# Mutational analysis of a minibinder against a DUF1499 protein

The target is a DUF1499 domain-containing protein from Bacillota, and the sequence used here may represent a single domain of it.

Target sequence: MIRDYTVSLSPEQAASAIIETITQEKALFRIGKDPGILLDNYRINSSSGTIISLILTKYYIRVGSFITLAITISNLLGVTTIHVSTGGHKRWSKEGEDFGAGSDFMDMVEKALADYIVQRET

Starting minibinder, 86 residues: QLSKAKVYEYEVKLSSGSRYFVKASYLPNNKSYHVNIYRISKSGIEISVALAFIKDNGKIRIIEKKMSDEDFEEVVRKFREKVKND

Structure prediction before any mutation:
């Protein structure tokens, strides 16, 4: 599953907003059990711009496993773009079903960015 | 006016002689300051050494820290003073 966004935030701002939303203990845990975990936060800065690579994982009880997001954030095209990817682990999911967990995890990223999303080229 | 993020970018020199570069933002939707701290190498390269969230109530959540506790606390204290005077 892949989702793409363009946002008005800087790459650093977008990364930190996503990290805070996914790893936040208070707001997300009144009902849920486990916060998301930041596995990697890799940054490349150059005169041409910034690329940030995030790996975030979250346990989903209905799957009995972790779902992992790979997120690439870049302003190399003159605007901050965010590429969100997940691959299912068929070995650990029942018949390749995740019961909407992958989509729900992706929705958290969209929620973090919601007020900053810039519509695509018209 | 949700587009009114405040941005803070500055170098800080600590009493220890250590130098750091702070890139922080206040994001209204998150009700927090997102504080990125970098060490500047001898070649001028920014090396990320900390990420912390400072809530409006003053509580700090440390996401990553690869710097001494003493240096981190001094950087955060100076950041709070800068925000208070702003």
């Amino acid at each position: 599953m892949i989702r793409d966004y363009t946002v008005s935030l800087s790459p650093e701002q977008a990364a930190s907003a996503i990290i805070e939303t996914i790893t936040q203990e208070k707001a997300l845990f009144r009902i849920g059990k486990d916060p998301g975990i930041l596995l990697d936060n890799y940054r490349i800065n150059s005169s041409s711009g910034t690329i940030i690579s995030l790996i975030l994982t979250k346990y989903y009880i209905r799957v009995g496993s972790f779902i992992t997001l790979a997120i690439t954030i870049s302003n190399l095209l003159g605007v901050t773009t965010i590429h969100v990817s997940t691959g299912g682990h068929k070995r650990w999911s029942k018949e390749g079903e995740d019961f909407g967990a992958g989509s729900d995890f992706m929705d958290m990223v969209e929620k973090a960015l919601a007020d900053y999303i810039v519509q695509r080229e018209t | 006016q949700l587009s009114k993020a405040k941005v803070y970018e500055y170098e800080v020199k600590l009493s220890s002689g250590s130098r750091y570069f702070v890139k922080a933002s206040y994001l209204p939707n998150n009700k927090s300051y997102h504080v990125n701290i970098y060490r500047i190498s001898k070649s001028g390269i920014e090396i990320s050494v900390a990420l912390a969230f400072i809530k409006d109530n003053g509580k700090i959540r440390i996401i990553e820290k690869k710097m001494s506790d003493e240096d981190f606390e001094e950087v955060v204290r100076k950041f709070r003073e800068k925000v208070k005077n702003d």

The site comprises a target helix bearing E12, Q13, S16, I19, E20 and T23, a strand bearing N41 and R43, and a loop around D115. The binder meets it with β-strands and loops. No binder was made or assayed, so all structures and binding effects are computational predictions. Each variant is built on, and compared with, the best design so far, called the incumbent. Mutations always refer to the binder.

## E46R

E46R, in strand 4, is predicted to weaken binding. The glutamate only grazes target N45, and with arginine the binder cannot be placed reliably. The charge reversal may be unwelcome near target R43.

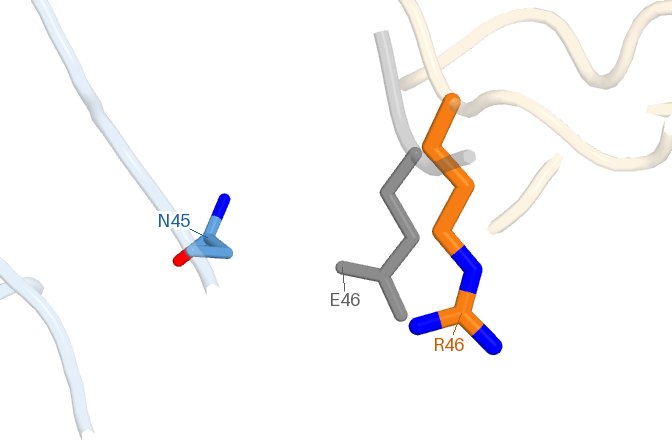
E46R beside target N45, with the old side chain gray, the new one orange and target residues blue. Throughout, dashed lines are the polar contacts of just the one model drawn; the description keeps to bonds found in a majority of the models.

## L2I/N29G

The loop mutations L2I/N29G leave computed binding about the same, and the incumbent stays. L2's packing and N29's hydrogen bond, both with target D115, disappear, while G29 just brushes target Y116. Neither original contact seems essential.

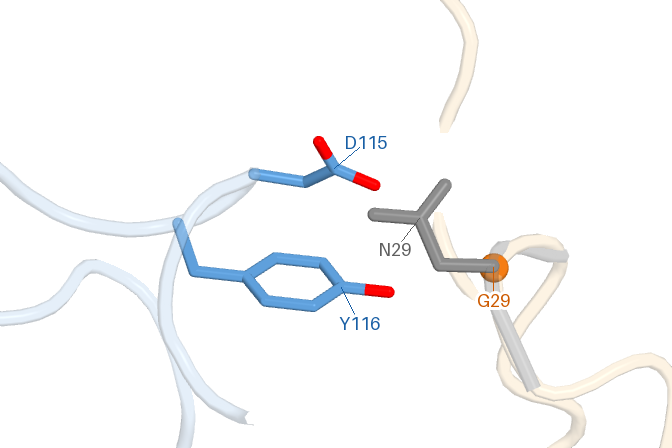
N29G with target D115 and Y116.

## R61H

With R61H, in strand 5, computed binding goes down. Arginine hydrogen-bonds to target T23, including its backbone, whereas the histidine variant has no dependable pose. The shorter side chain probably cannot reach these partners.

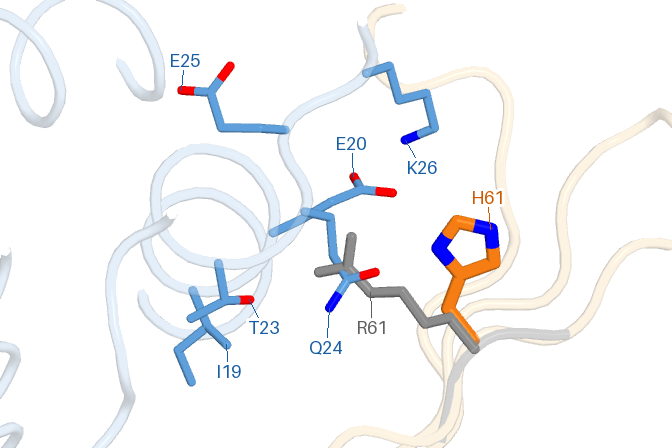
R61H near target I19, E20, T23 and Q24.

## L27F

L27F, in strand 2, is predicted to strengthen binding greatly and becomes the incumbent. Leucine hardly reaches target L9, Q13, A17 and Y116, but phenylalanine packs against them all. The ring appears to fill a largely nonpolar recess between the helix and Y116.

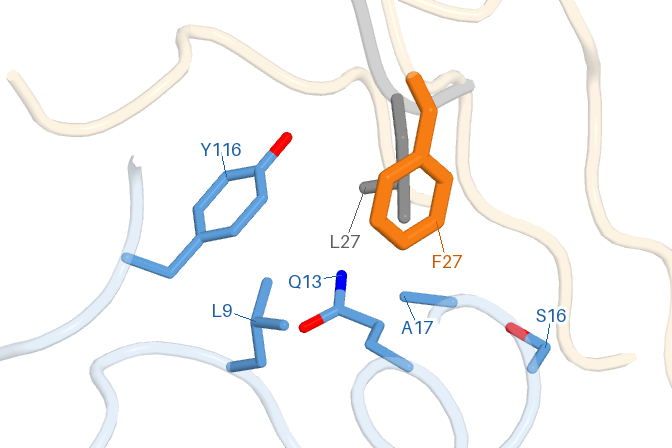
L27F among target L9, Q13, S16, A17 and Y116.

## N30K

The loop mutation N30K scores below the incumbent. Lysine still lies against target E20, but loses asparagine's hydrogen bond without forming a salt bridge. Binder Y38 also loses its hydrogen bond to target R43. Placing opposite charges close together is evidently not enough.

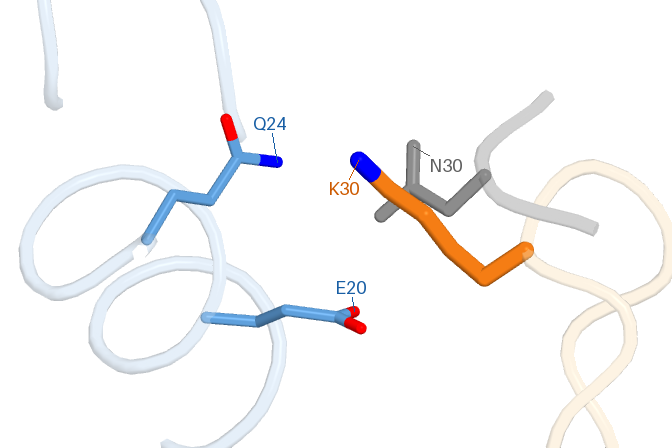
N30K with target E20 and Q24.

## V7F/F53L

Computed binding falls sharply with V7F/F53L. In strand 1, either residue at position 7 only skims target Q13. In strand 4, F53 covers target S16, I19 and E20, whereas leucine reaches only E20. Lost helix packing is a plausible cause, though the mutations are not separated.

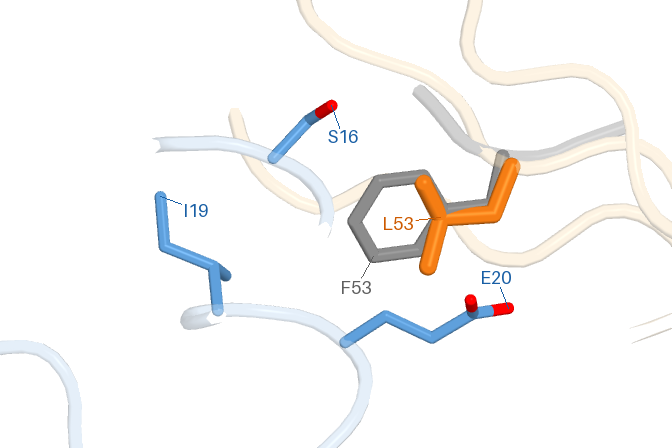
F53L with target S16, I19 and E20.

## E64D

E64D, in strand 5, is predicted to weaken binding. Aspartate, one methylene shorter, keeps the hydrogen bond to target N41 but no longer packs against it. Binder F27 also loses its packing on target Y116, and hydrogen bonds to target D115 and E20 lapse, suggesting a wider shift.

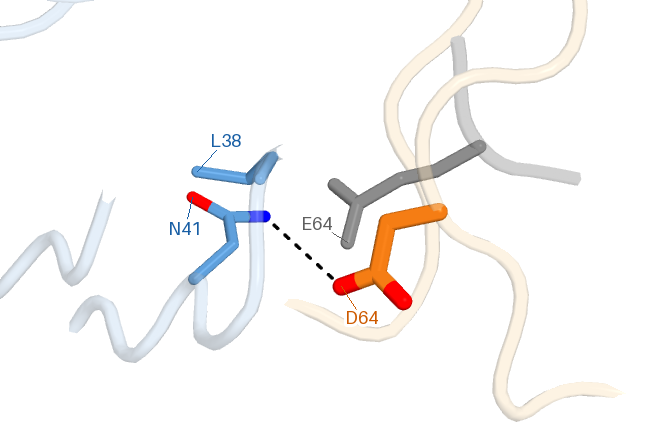
E64D with target L38 and N41.

## Q1L/L51G

Q1L/L51G scores far below the incumbent. Terminal Q1 lightly touches target D115, and L51, in strand 4, does the same with target S16, I19 and N41. The variant yields no credible pose. Glycine may remove nonpolar cover and loosen the strand, but its share of the loss is unresolved.

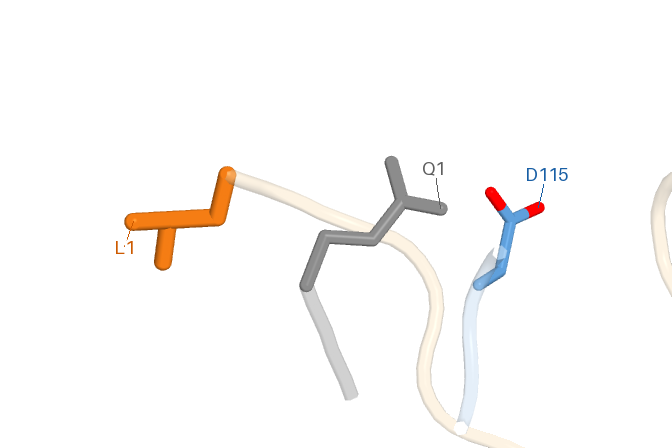
Q1L near target D115, with the variant laid onto the earlier design's pose.

## E64Y

Computed binding goes down with E64Y. Tyrosine retains both the hydrogen bond and the packing at target N41 and adds packing on target L38. The local contacts do not explain the decline, although binder F53 does lose its packing on target S16.

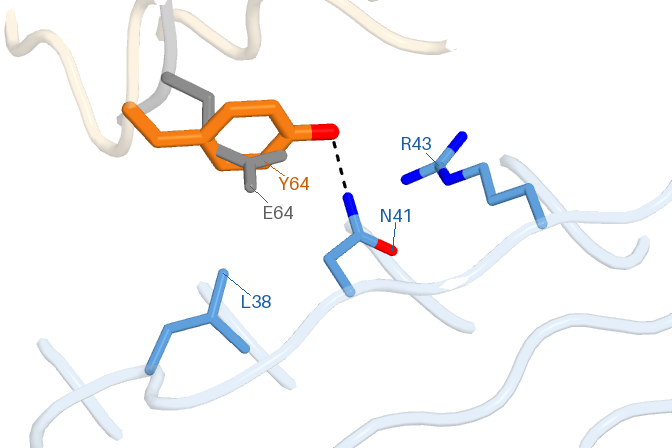
E64Y with target L38, N41 and R43.

## S32N/F53W

S32N/F53W is predicted to weaken binding severely. S32, in strand 3, hydrogen-bonds to target E20 and F53 packs on the same helix, but the variant cannot be positioned with confidence. Enlarging both may crowd the helix, and neither can be blamed individually.

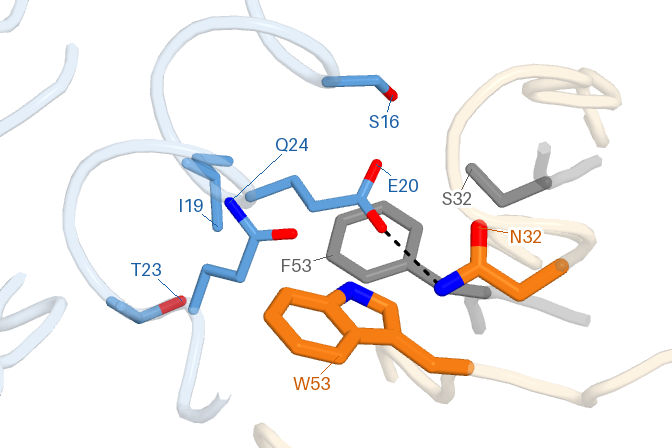
F53W and S32N facing target S16, I19, E20, T23 and Q24.

## A5L/N30K

A5L/N30K scores above the incumbent and replaces it. Loop residue A5 has no persistent target contact, whereas leucine packs on target L9, Q13 and Y116, extending the patch around binder F27. K30 again gives up the hydrogen bond to target E20. Because N30K alone scores lower on the same background, the gain is attributable to A5L.

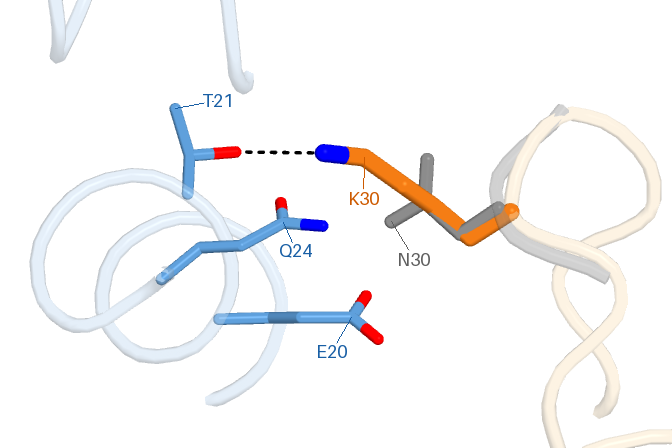
N30K with target E20, T21 and Q24.

## L51E/F53K

With L51E/F53K, computed binding drops steeply. Both original side chains face target S16 and I19, with F53 supplying the closer packing, and no reliable pose survives their replacement. Burying charged groups against I19 is likely to be costly.

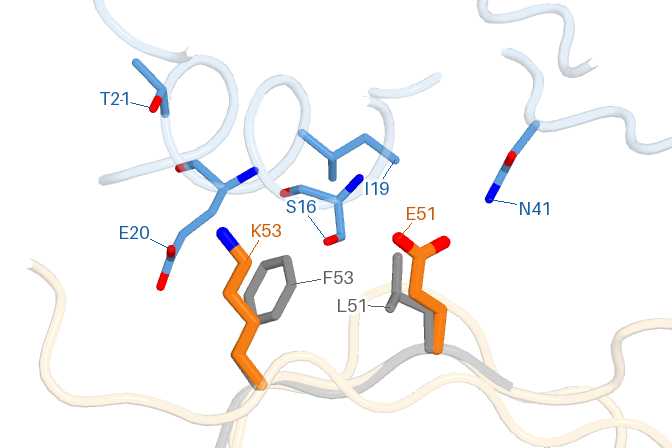
F53K and L51E near target S16, I19, E20 and N41, with the variant laid onto the earlier design's pose.

## E64D

On the present incumbent, E64D is predicted to weaken binding greatly. Glutamate here packs on target L38 and N41, while aspartate keeps only the N41 hydrogen bond. That bond alone again appears insufficient.

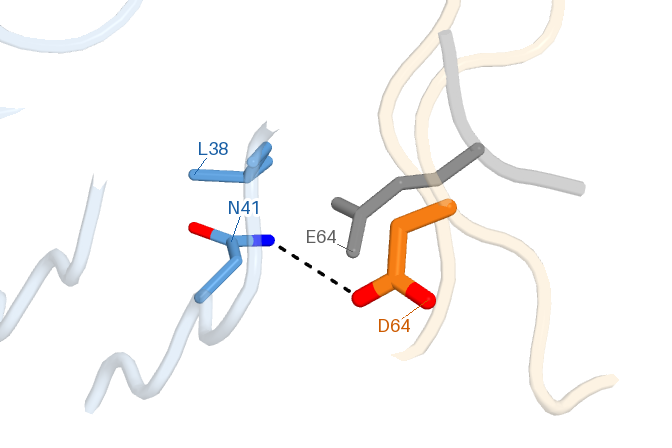
E64D beside target L38 and N41.

## I63W

I63W, in strand 5, scores far below the incumbent. Tryptophan keeps isoleucine's packing on target I19 and extends to T23, but neighboring binder E64 loses its hold on target N41, and binder Y38 its hydrogen bond to target R43. The bulky ring may wedge the surfaces apart.

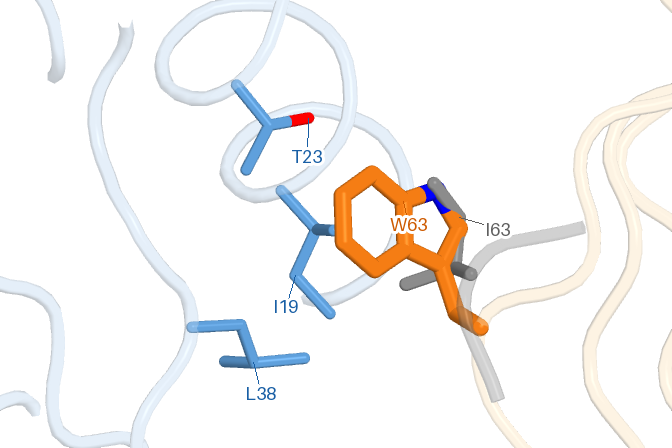
I63W with target I19, T23 and L38.

## N29K

Computed binding goes up with N29K, which is carried forward. Asparagine's hydrogen bond to target D115 gives way to a salt bridge and packing. Lysine's length and positive charge appear well suited to this acidic loop residue.

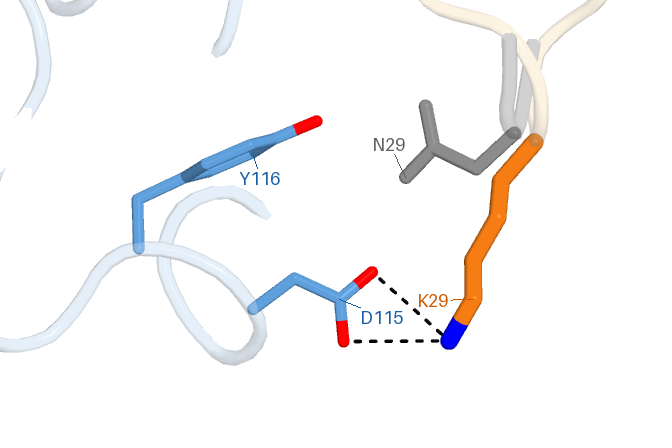
N29K with target D115 and Y116.

## S32Q

S32Q scores level with the incumbent and is not retained. Glutamine keeps the hydrogen bond to target E20 and adds packing, while binder K30 gains a salt bridge there. However, binder H34 loses its hydrogen bond and K55 its salt bridge to that same glutamate, so the changes may cancel.

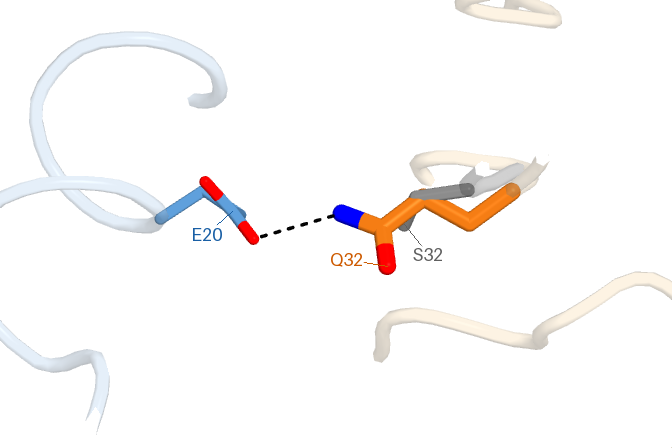
S32Q with target E20.

## E46R/E64D

E46R/E64D is predicted to weaken binding substantially. Where E46 grazes target N45, arginine packs against it and forms hydrogen bonds, including one between backbones. D64 again loses packing on target N41. Each mutation scores lower alone on earlier incumbents, and the new N45 contacts do not rescue the pair.

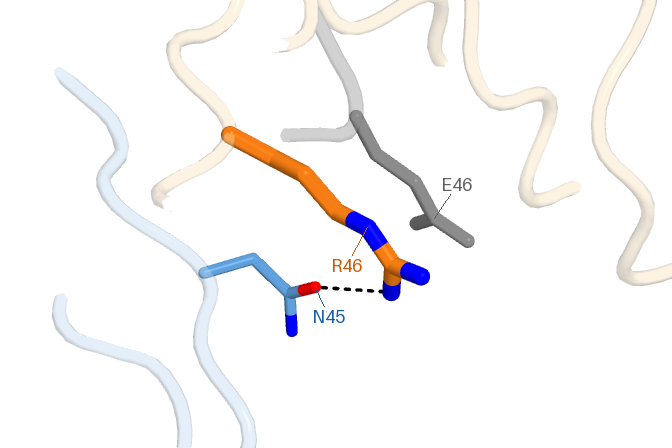
E46R with target N45.

## L5F/S32K

Computed binding goes down markedly with L5F/S32K. L5 packs only on target Y116 in this incumbent, while phenylalanine also reaches L9 and Q13. K32 trades serine's hydrogen bond for a salt bridge and packing with target E20. Yet binder F27 loses packing on target A17, and F53 on target S16 and I19. Either larger residue could be displacing these rings.

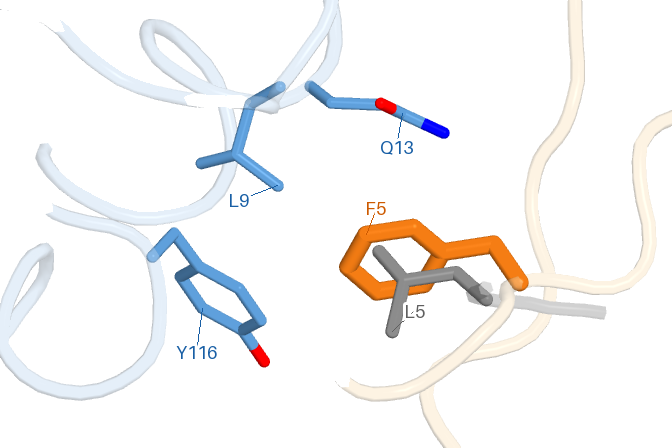
L5F with target L9, Q13 and Y116.

## S32Q/I63A

S32Q/I63A is predicted to strengthen binding and becomes the incumbent. Q32 again hydrogen-bonds to and packs on target E20. Alanine gives up isoleucine's packing on target I19, making only slight contact with I19, T23 and L38. Since S32Q alone is neutral, I63A appears responsible, at least alongside Q32. Together with I63W, this suggests that less bulk here lets the surfaces settle better.

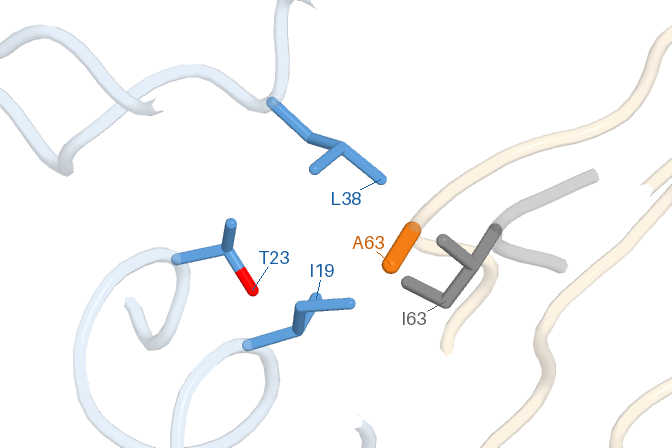
I63A with target I19, T23 and L38.

## The final design

The best design carries A5L/L27F/N29K/N30K/S32Q/I63A. It scores far above the starting binder, and its interface is predicted with confidence.

Final sequence: QLSKLKVYEYEVKLSSGSRYFVKASYFPKKKQYHVNIYRISKSGIEISVALAFIKDNGKIRIAEKKMSDEDFEEVVRKFREKVKND

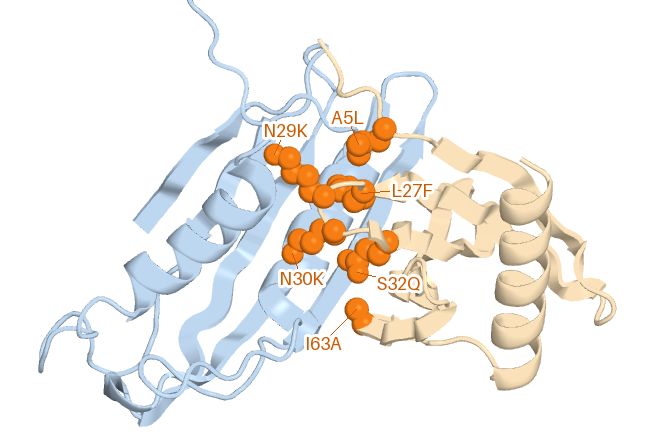
The whole final complex, with the target pale blue, the binder pale orange and side chains that differ from the start as orange spheres.

## What the target asks of a binder

The predictions favor nonpolar cover of the target helix and adjoining Y116: phenylalanine at binder position 27, supported by leucine at 5, and phenylalanine at 53 beside leucine at 51. The evidence for positions 51 and 53 comes only from paired mutations.

Around this core, they favor long polar side chains: lysine at 29 for target D115, arginine at 61 for target T23 and E20, and glutamate at 64 for target L38 and N41. Binder E46 is worth keeping and pairs with target R43 in the final model. Binder K30 and Q32 engage target E20, but neither helps on its own. Position 63 does best with alanine, as seen alongside Q32.

The predictions argue against bulk at 63, aspartate or tyrosine at 64, histidine at 61, arginine at 46, and a charged pair at 51 and 53. Above all, they discourage adding local contacts at the expense of packing elsewhere on the interface.